The target is SAR1A from Pentapetalae, a small GTP-binding protein that helps vesicles bud from the endoplasmic reticulum. Its site is an exposed strand edge flanked by helices. The binder is an 80-residue miniprotein, and every structure and binding outcome here comes from computation, not measurement.

Target sequence: MKVDAVVYLVDSCDKERFAESKKELDALLSDEALTNVPFLILGNKIDISYAASEDKLRYSLGLTNFTTGKGKVNLADSNVRPLEVFMCSIVRKMGYGDGFKWLSQYIK

Starting binder: MKIKLKSPNILVIMIEKDKNRLKLILKFKFSKDYTPEEKEKYIKIFSEMLVKYIKENREEWKDFIKGLKEIEVISIEEDN

The binder's first strand pairs with the target's strand from D4 to D11. On one side, binder K29 reaches the acidic target residues E20 and E24. On the other, the binder's helix lies against the target helix bearing Y96 and F100. Each design adds mutations to the template, the best binder so far, and is compared with it.

Rank K6N, V12R and E60Y against the template: which is predicted to bind more strongly? The prediction favors the template. Binder R12 keeps valine's contacts with target Y8 and L28, but brings a charge to a greasy spot, a plausible cost. In the binder's helix, Y60 still rests on target K101 and adds a backbone hydrogen bond to target S104. Loop position 6 has no lasting contact either way.

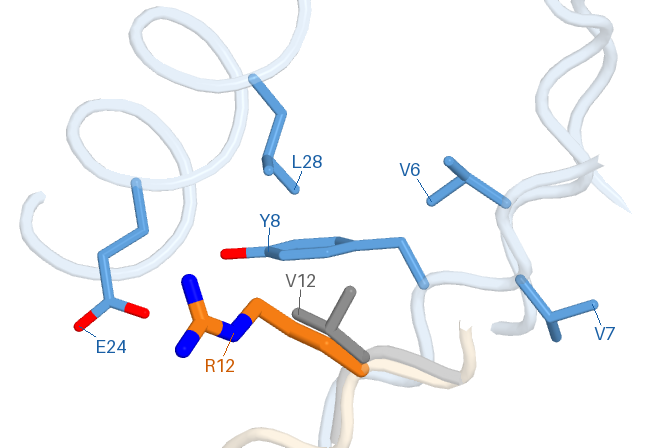
V12R beside target Y8, E24 and L28, with the old side chain gray, the new one orange and target residues blue. Each close-up shows one of several predicted models, with close polar atoms joined by dashes; only those that persist from model to model count as bonds in the text.

How would I10M, E16A and K29Q change the interaction? By prediction, they likely wouldn't change it. On the first strand, M10 keeps target Y8 and E24 but loses E20 and S21, while A16 only grazes target K2. On the second strand, Q29 replaces the salt bridges with a hydrogen bond to target E20, so a neutral polar group may be enough there.

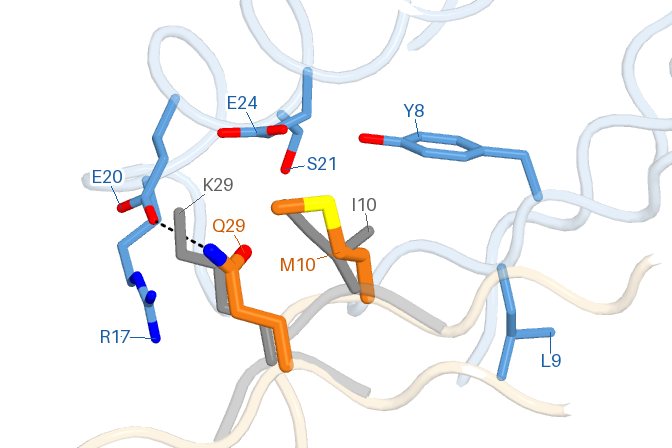
I10M and K29Q near target Y8, E20, S21 and E24.

If L5F, E16K and K29A were made, would binding suffer? Yes, in the prediction it would. Binder K16 gains a salt bridge to target D4, but A29 is too short to reach the target's glutamates, and loop residue F5 makes no stable contact. Binder M49 also slips off target I90 and F100. The new bridge apparently cannot cover these losses.

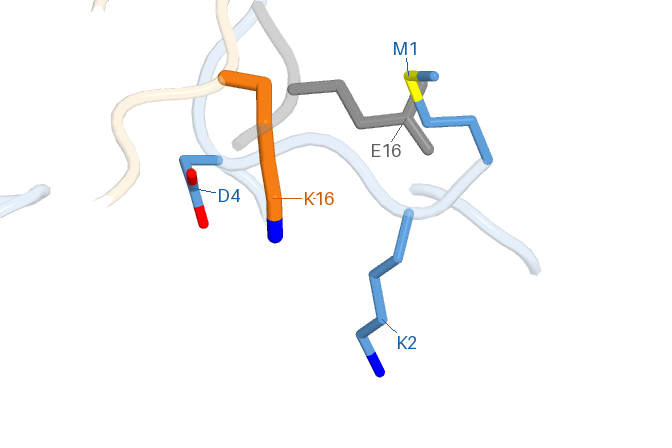
E16K beside target M1, K2 and D4.

Which is expected to bind more strongly, the template or a design with Y53F and D63M? The model favors the template. Binder Y53 hydrogen-bonds to the backbone of target G97 and lies against G97 and F100. Phenylalanine, lacking the hydroxyl, touches target Y96 instead, and binder M49 loses its packing, which suggests a disturbed helix interface. M63 gives up aspartate's faint contact with target K108.

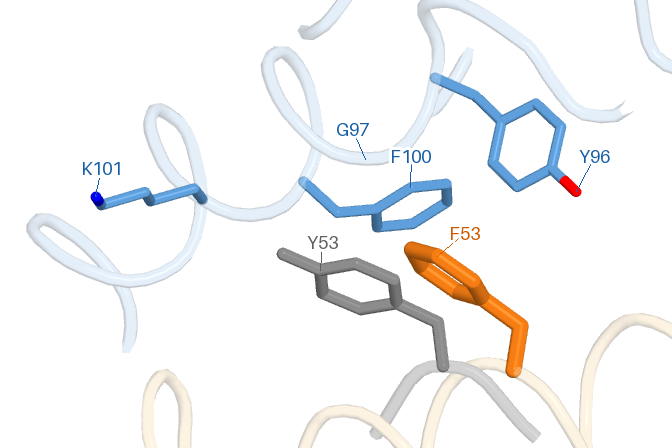
Y53F with target Y96, G97, F100 and K101.

What would L5I, P8Y and L11R do to the interaction? They are expected to weaken it. In the binder's loop, I5 remains marginal, while Y8 gains a hydrogen bond to target N44 and leans on K45. Binder R11 keeps leucine's backbone pairing and packing with target L9, but a charge may sit poorly against that nonpolar side chain. Binder N9 also loses its pairing with target D11.

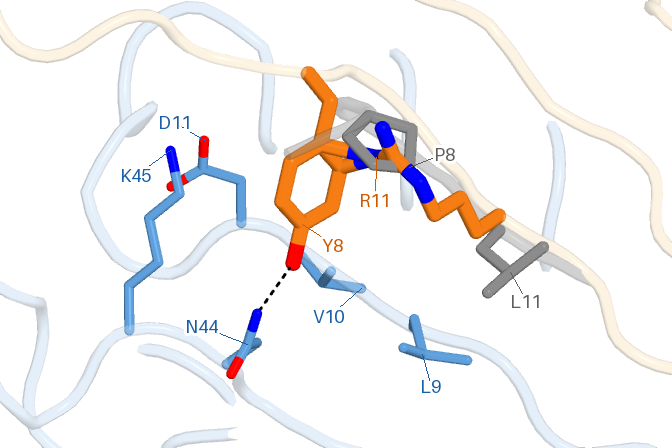
L11R and P8Y near target L9, D11, N44 and K45.

Would binding suffer with E16R, F30M and D63V? Yes, it is predicted to. Where E16 rests on target K2, arginine only brushes M1, K2 and D4. Binder M30 and V63 lose faint contacts with target R17 and K108, respectively. Elsewhere, binder M49 leaves target Y96 and F100, and binder D79 nears the like-charged target E24, either of which could contribute.

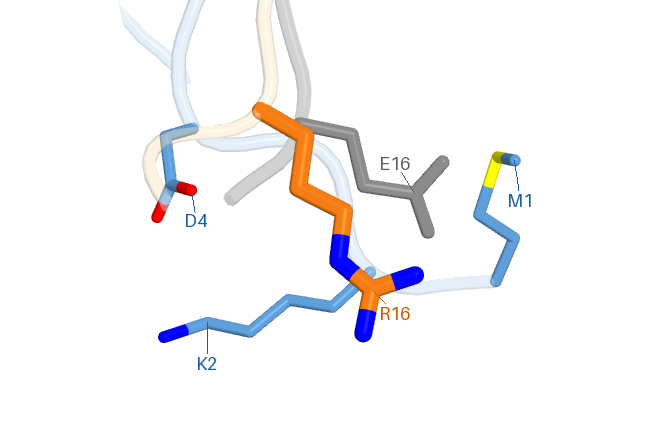
E16R beside target M1, K2 and D4.

Rank E16K with K29R against the template: which comes out ahead? The template does, by prediction. Binder K16 again bridges to target D4, and R29 holds target E24 but not E20. Meanwhile, binder N9 unpairs from target D11, and binder M49 loses target Y96 and F100. Complementary charges seem not to help when pairing and packing slip.

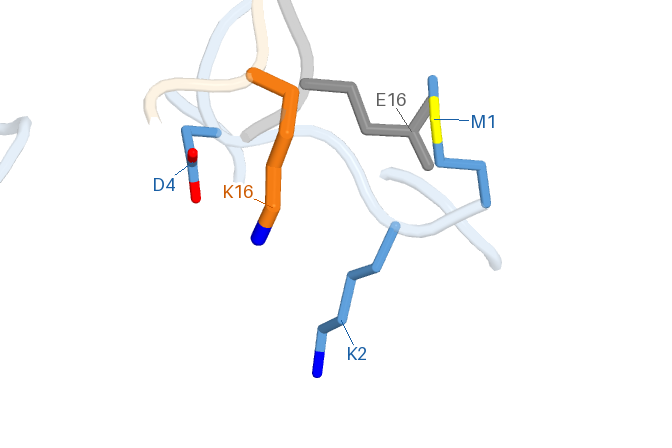
E16K with target M1, K2 and D4.

How would E60Q and F64L affect the interaction? They aren't expected to shift it. Binder Q60 stays on target K101 and adds a backbone hydrogen bond to S104. At the end of the binder's helix, F64 covers target D4, I107 and K108, while the smaller leucine keeps only I107. That nonpolar contact may suffice, or the mutations may offset each other.

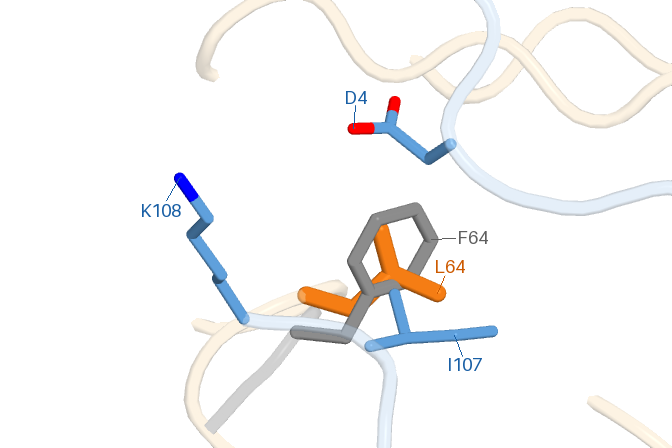
F64L near target D4, I107 and K108.

If I3E, L11I and P36K were made, would binding suffer? No, predicted binding actually improves, and this design becomes the template. Binder I11 pairs with and packs against target L9 just as leucine does, and positions 3 and 36 stay clear of the target. Isoleucine's branched side chain favors strands and may steady the pairing, but the contacts do not explain the gain or single out a mutation.

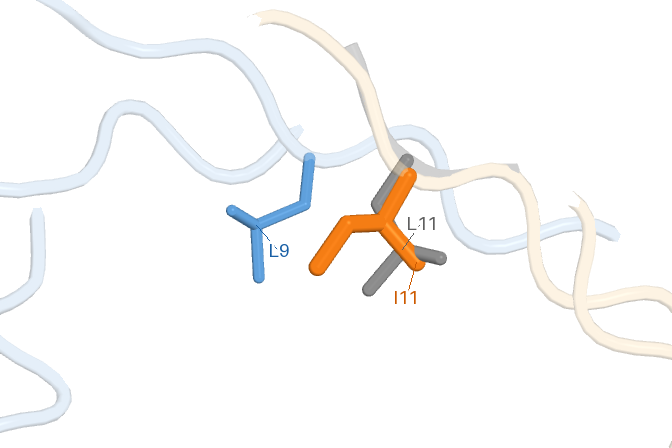
L11I against target L9.

Which is predicted to bind more strongly, this template or one with I11D, E60A and F64Q? The template appears stronger in the model. Binder D11 keeps the contacts with target L9, but aspartate is a poor strand former and an unlikely partner for leucine. Binder A60 keeps the backbone bond to target S104 and touches K101. Binder Q64 hydrogen-bonds to the backbone of target I107 but loses the ring's packing on D4 and K108.

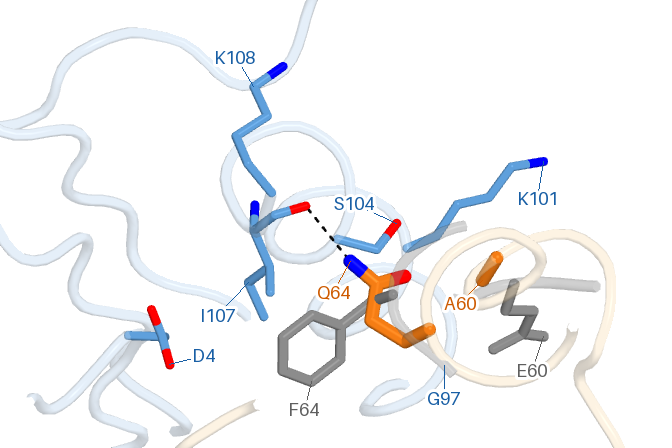
F64Q and E60A with target D4, K101, S104, I107 and K108.

How would N9T and F64Y change the interaction? They are predicted to strengthen it, and both pass into the template. Binder T9 gives up asparagine's hydrogen bond to target S21 but keeps the pairing with D11 and packing on R17, and threonine suits a strand. Binder Y64 retains phenylalanine's packing, while its hydroxyl offers a hydrogen bond to target D4. Either could account for the gain.

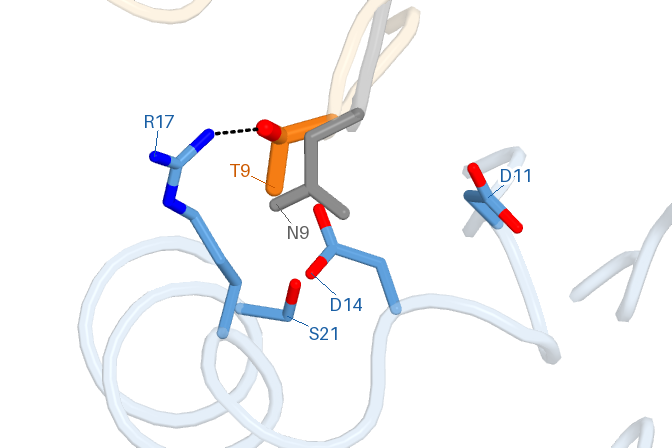
N9T near target D11, D14, R17 and S21.

With T9D, K29G and D63P, would binding suffer? Yes, and the predicted loss is large. Binder D9 gains a salt bridge to target R17 but sits near the like-charged D14. Binder G29 abandons target E20 and E24. P63 makes no stable contact, and proline probably distorts the helix, which would fit binder E60 and W61 losing target K101 and I107, respectively.

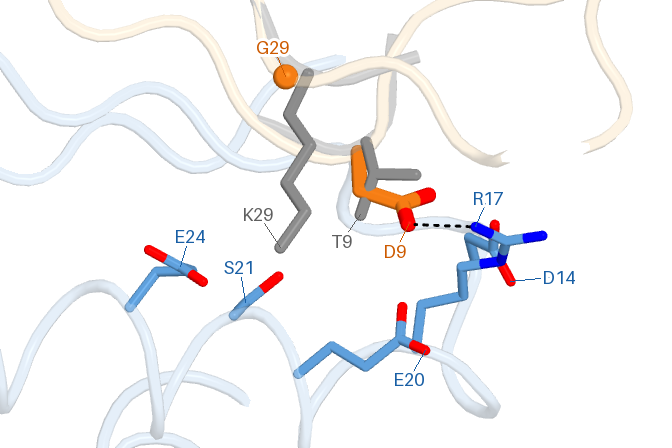
T9D and K29G near target D14, R17, E20 and E24.

Rank the reversions I11L and Y64F against the template: which is predicted to be stronger? The calculation prefers the template. Binder L11 still pairs with target L9 but no longer packs against it. Binder F64 loses the hydrogen bond to target D4 and touches only I107. This supports the value of I11 and Y64 together without separating them.

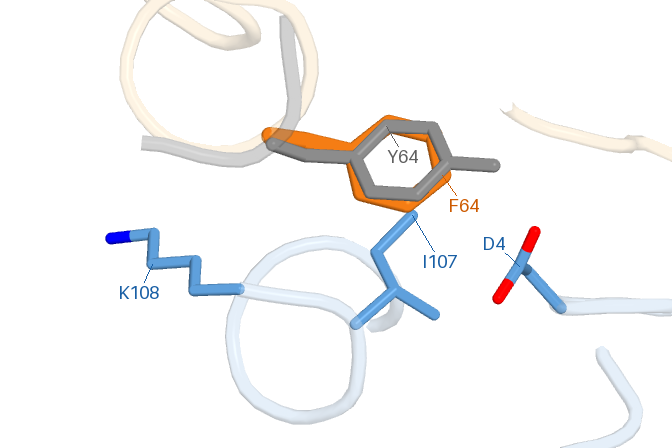
Y64F beside target D4, I107 and K108.

What would P8R and E60Q do to the interaction? They would weaken it, according to the model. Proline only skims target D11, whereas binder R8 forms a salt bridge with target D14 and a backbone hydrogen bond to R17. Yet binder S7 loses its bond to target D11, binder T9 leaves target R17, and Q60 loses the bond to target K101's backbone. Since E60Q appears earlier without a net cost, losing the loop's rigid proline may matter more.

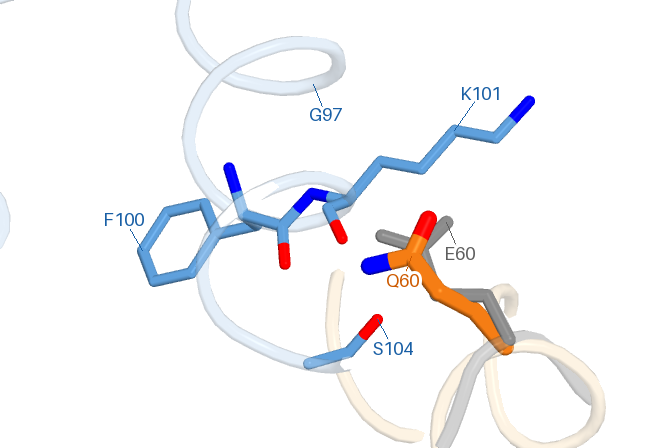
E60Q with target G97, F100, K101 and S104.

If I15F and Y64H were made, would binding suffer? Yes, a decline is predicted. Binder F15 keeps the strand pairing and extends its packing from target A5 to V7 and F100. Binder H64, however, leaves target D4, I107 and K108 for S104 and Q105. Losing the tyrosine's contacts may outweigh the added packing, or the ring at 15 may crowd the interface.

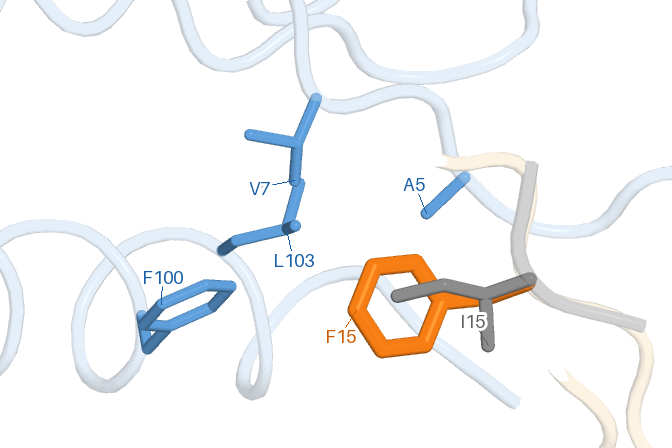
I15F among target A5, V7, F100 and L103.

Which is expected to bind more strongly, the template or a design with S7W and Y53F? The template, by a wide computed margin. Binder S7 hydrogen-bonds to target D11 and K45, while tryptophan merely lies against them, probably a poor exchange beside charged groups. Binder F53 keeps target Y96 and F100 and adds G97, so its contacts show no obvious fault, although both designs with Y53F fall behind.

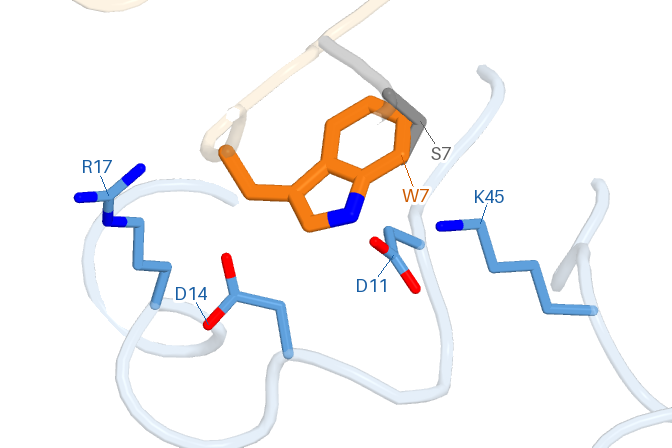
S7W near target D11, D14, R17 and K45, with the old binder laid onto the new pose.

How would I10F and M49F change the interaction? They are expected to strengthen it, making this design the template. Binder F10 touches target Y8, S21 and E24 as isoleucine does, perhaps filling the space better. In the helix, F49 keeps target I90 and adds Y96, an aromatic partner. Binder K27 also takes over the salt bridge to target E24 from K29. Neither mutation can be credited alone.

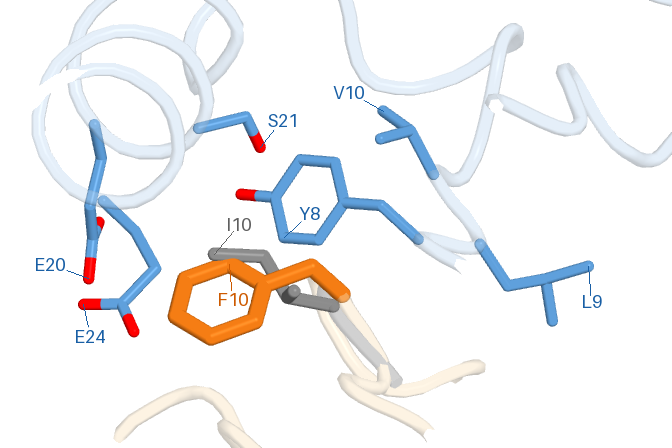
I10F beside target Y8, E20, S21 and E24.

This design is the best overall. It carries I3E, N9T, I10F, L11I, P36K, M49F and F64Y, and is predicted to bind far better than the starting binder, with a confidently modelled interface.

Final binder: MKEKLKSPTFIVIMIEKDKNRLKLILKFKFSKDYTKEEKEKYIKIFSEFLVKYIKENREEWKDYIKGLKEIEVISIEEDN

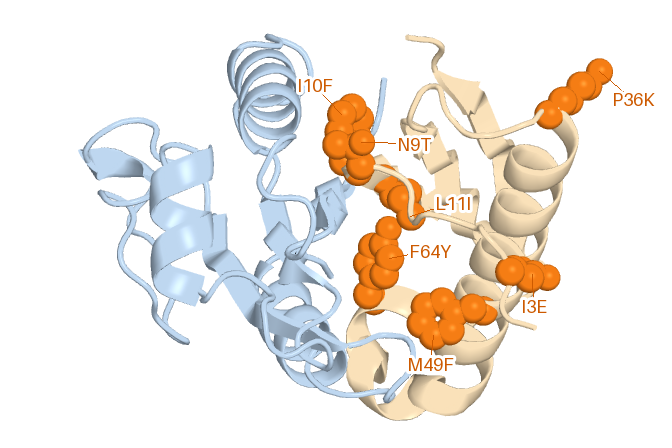
The final complex, with the target pale blue, the binder pale orange and side chains that differ from the start as orange spheres.

So what does this target want? The predictions favor a binder strand whose backbone, at positions 9, 11, 13 and 15, pairs with target D11, L9, V7, A5 and D4. They favor strand-forming side chains there, such as T9 and I11, and nonpolar ones at 10 and 12 against target Y8. On the binder's helix, they favor aromatic residues at 49, 53 and 61 over target I90, Y96, F100 and I107, and a tyrosine at 64 that both packs and hydrogen-bonds to target D4. At the edges, they favor a small polar residue at 7 near target K45, and lysine or glutamine at 29 facing target E20.

The designs predicted to bind worse suggest avoiding charges at binder positions 11 and 12, a positive residue at 16, alanine or glycine at 29, proline at 63, and replacement of P8 or Y53. These mutations all come in combinations, so each warning is an inference. Across them, a new salt bridge does not rescue predicted binding when pairing or packing is lost elsewhere.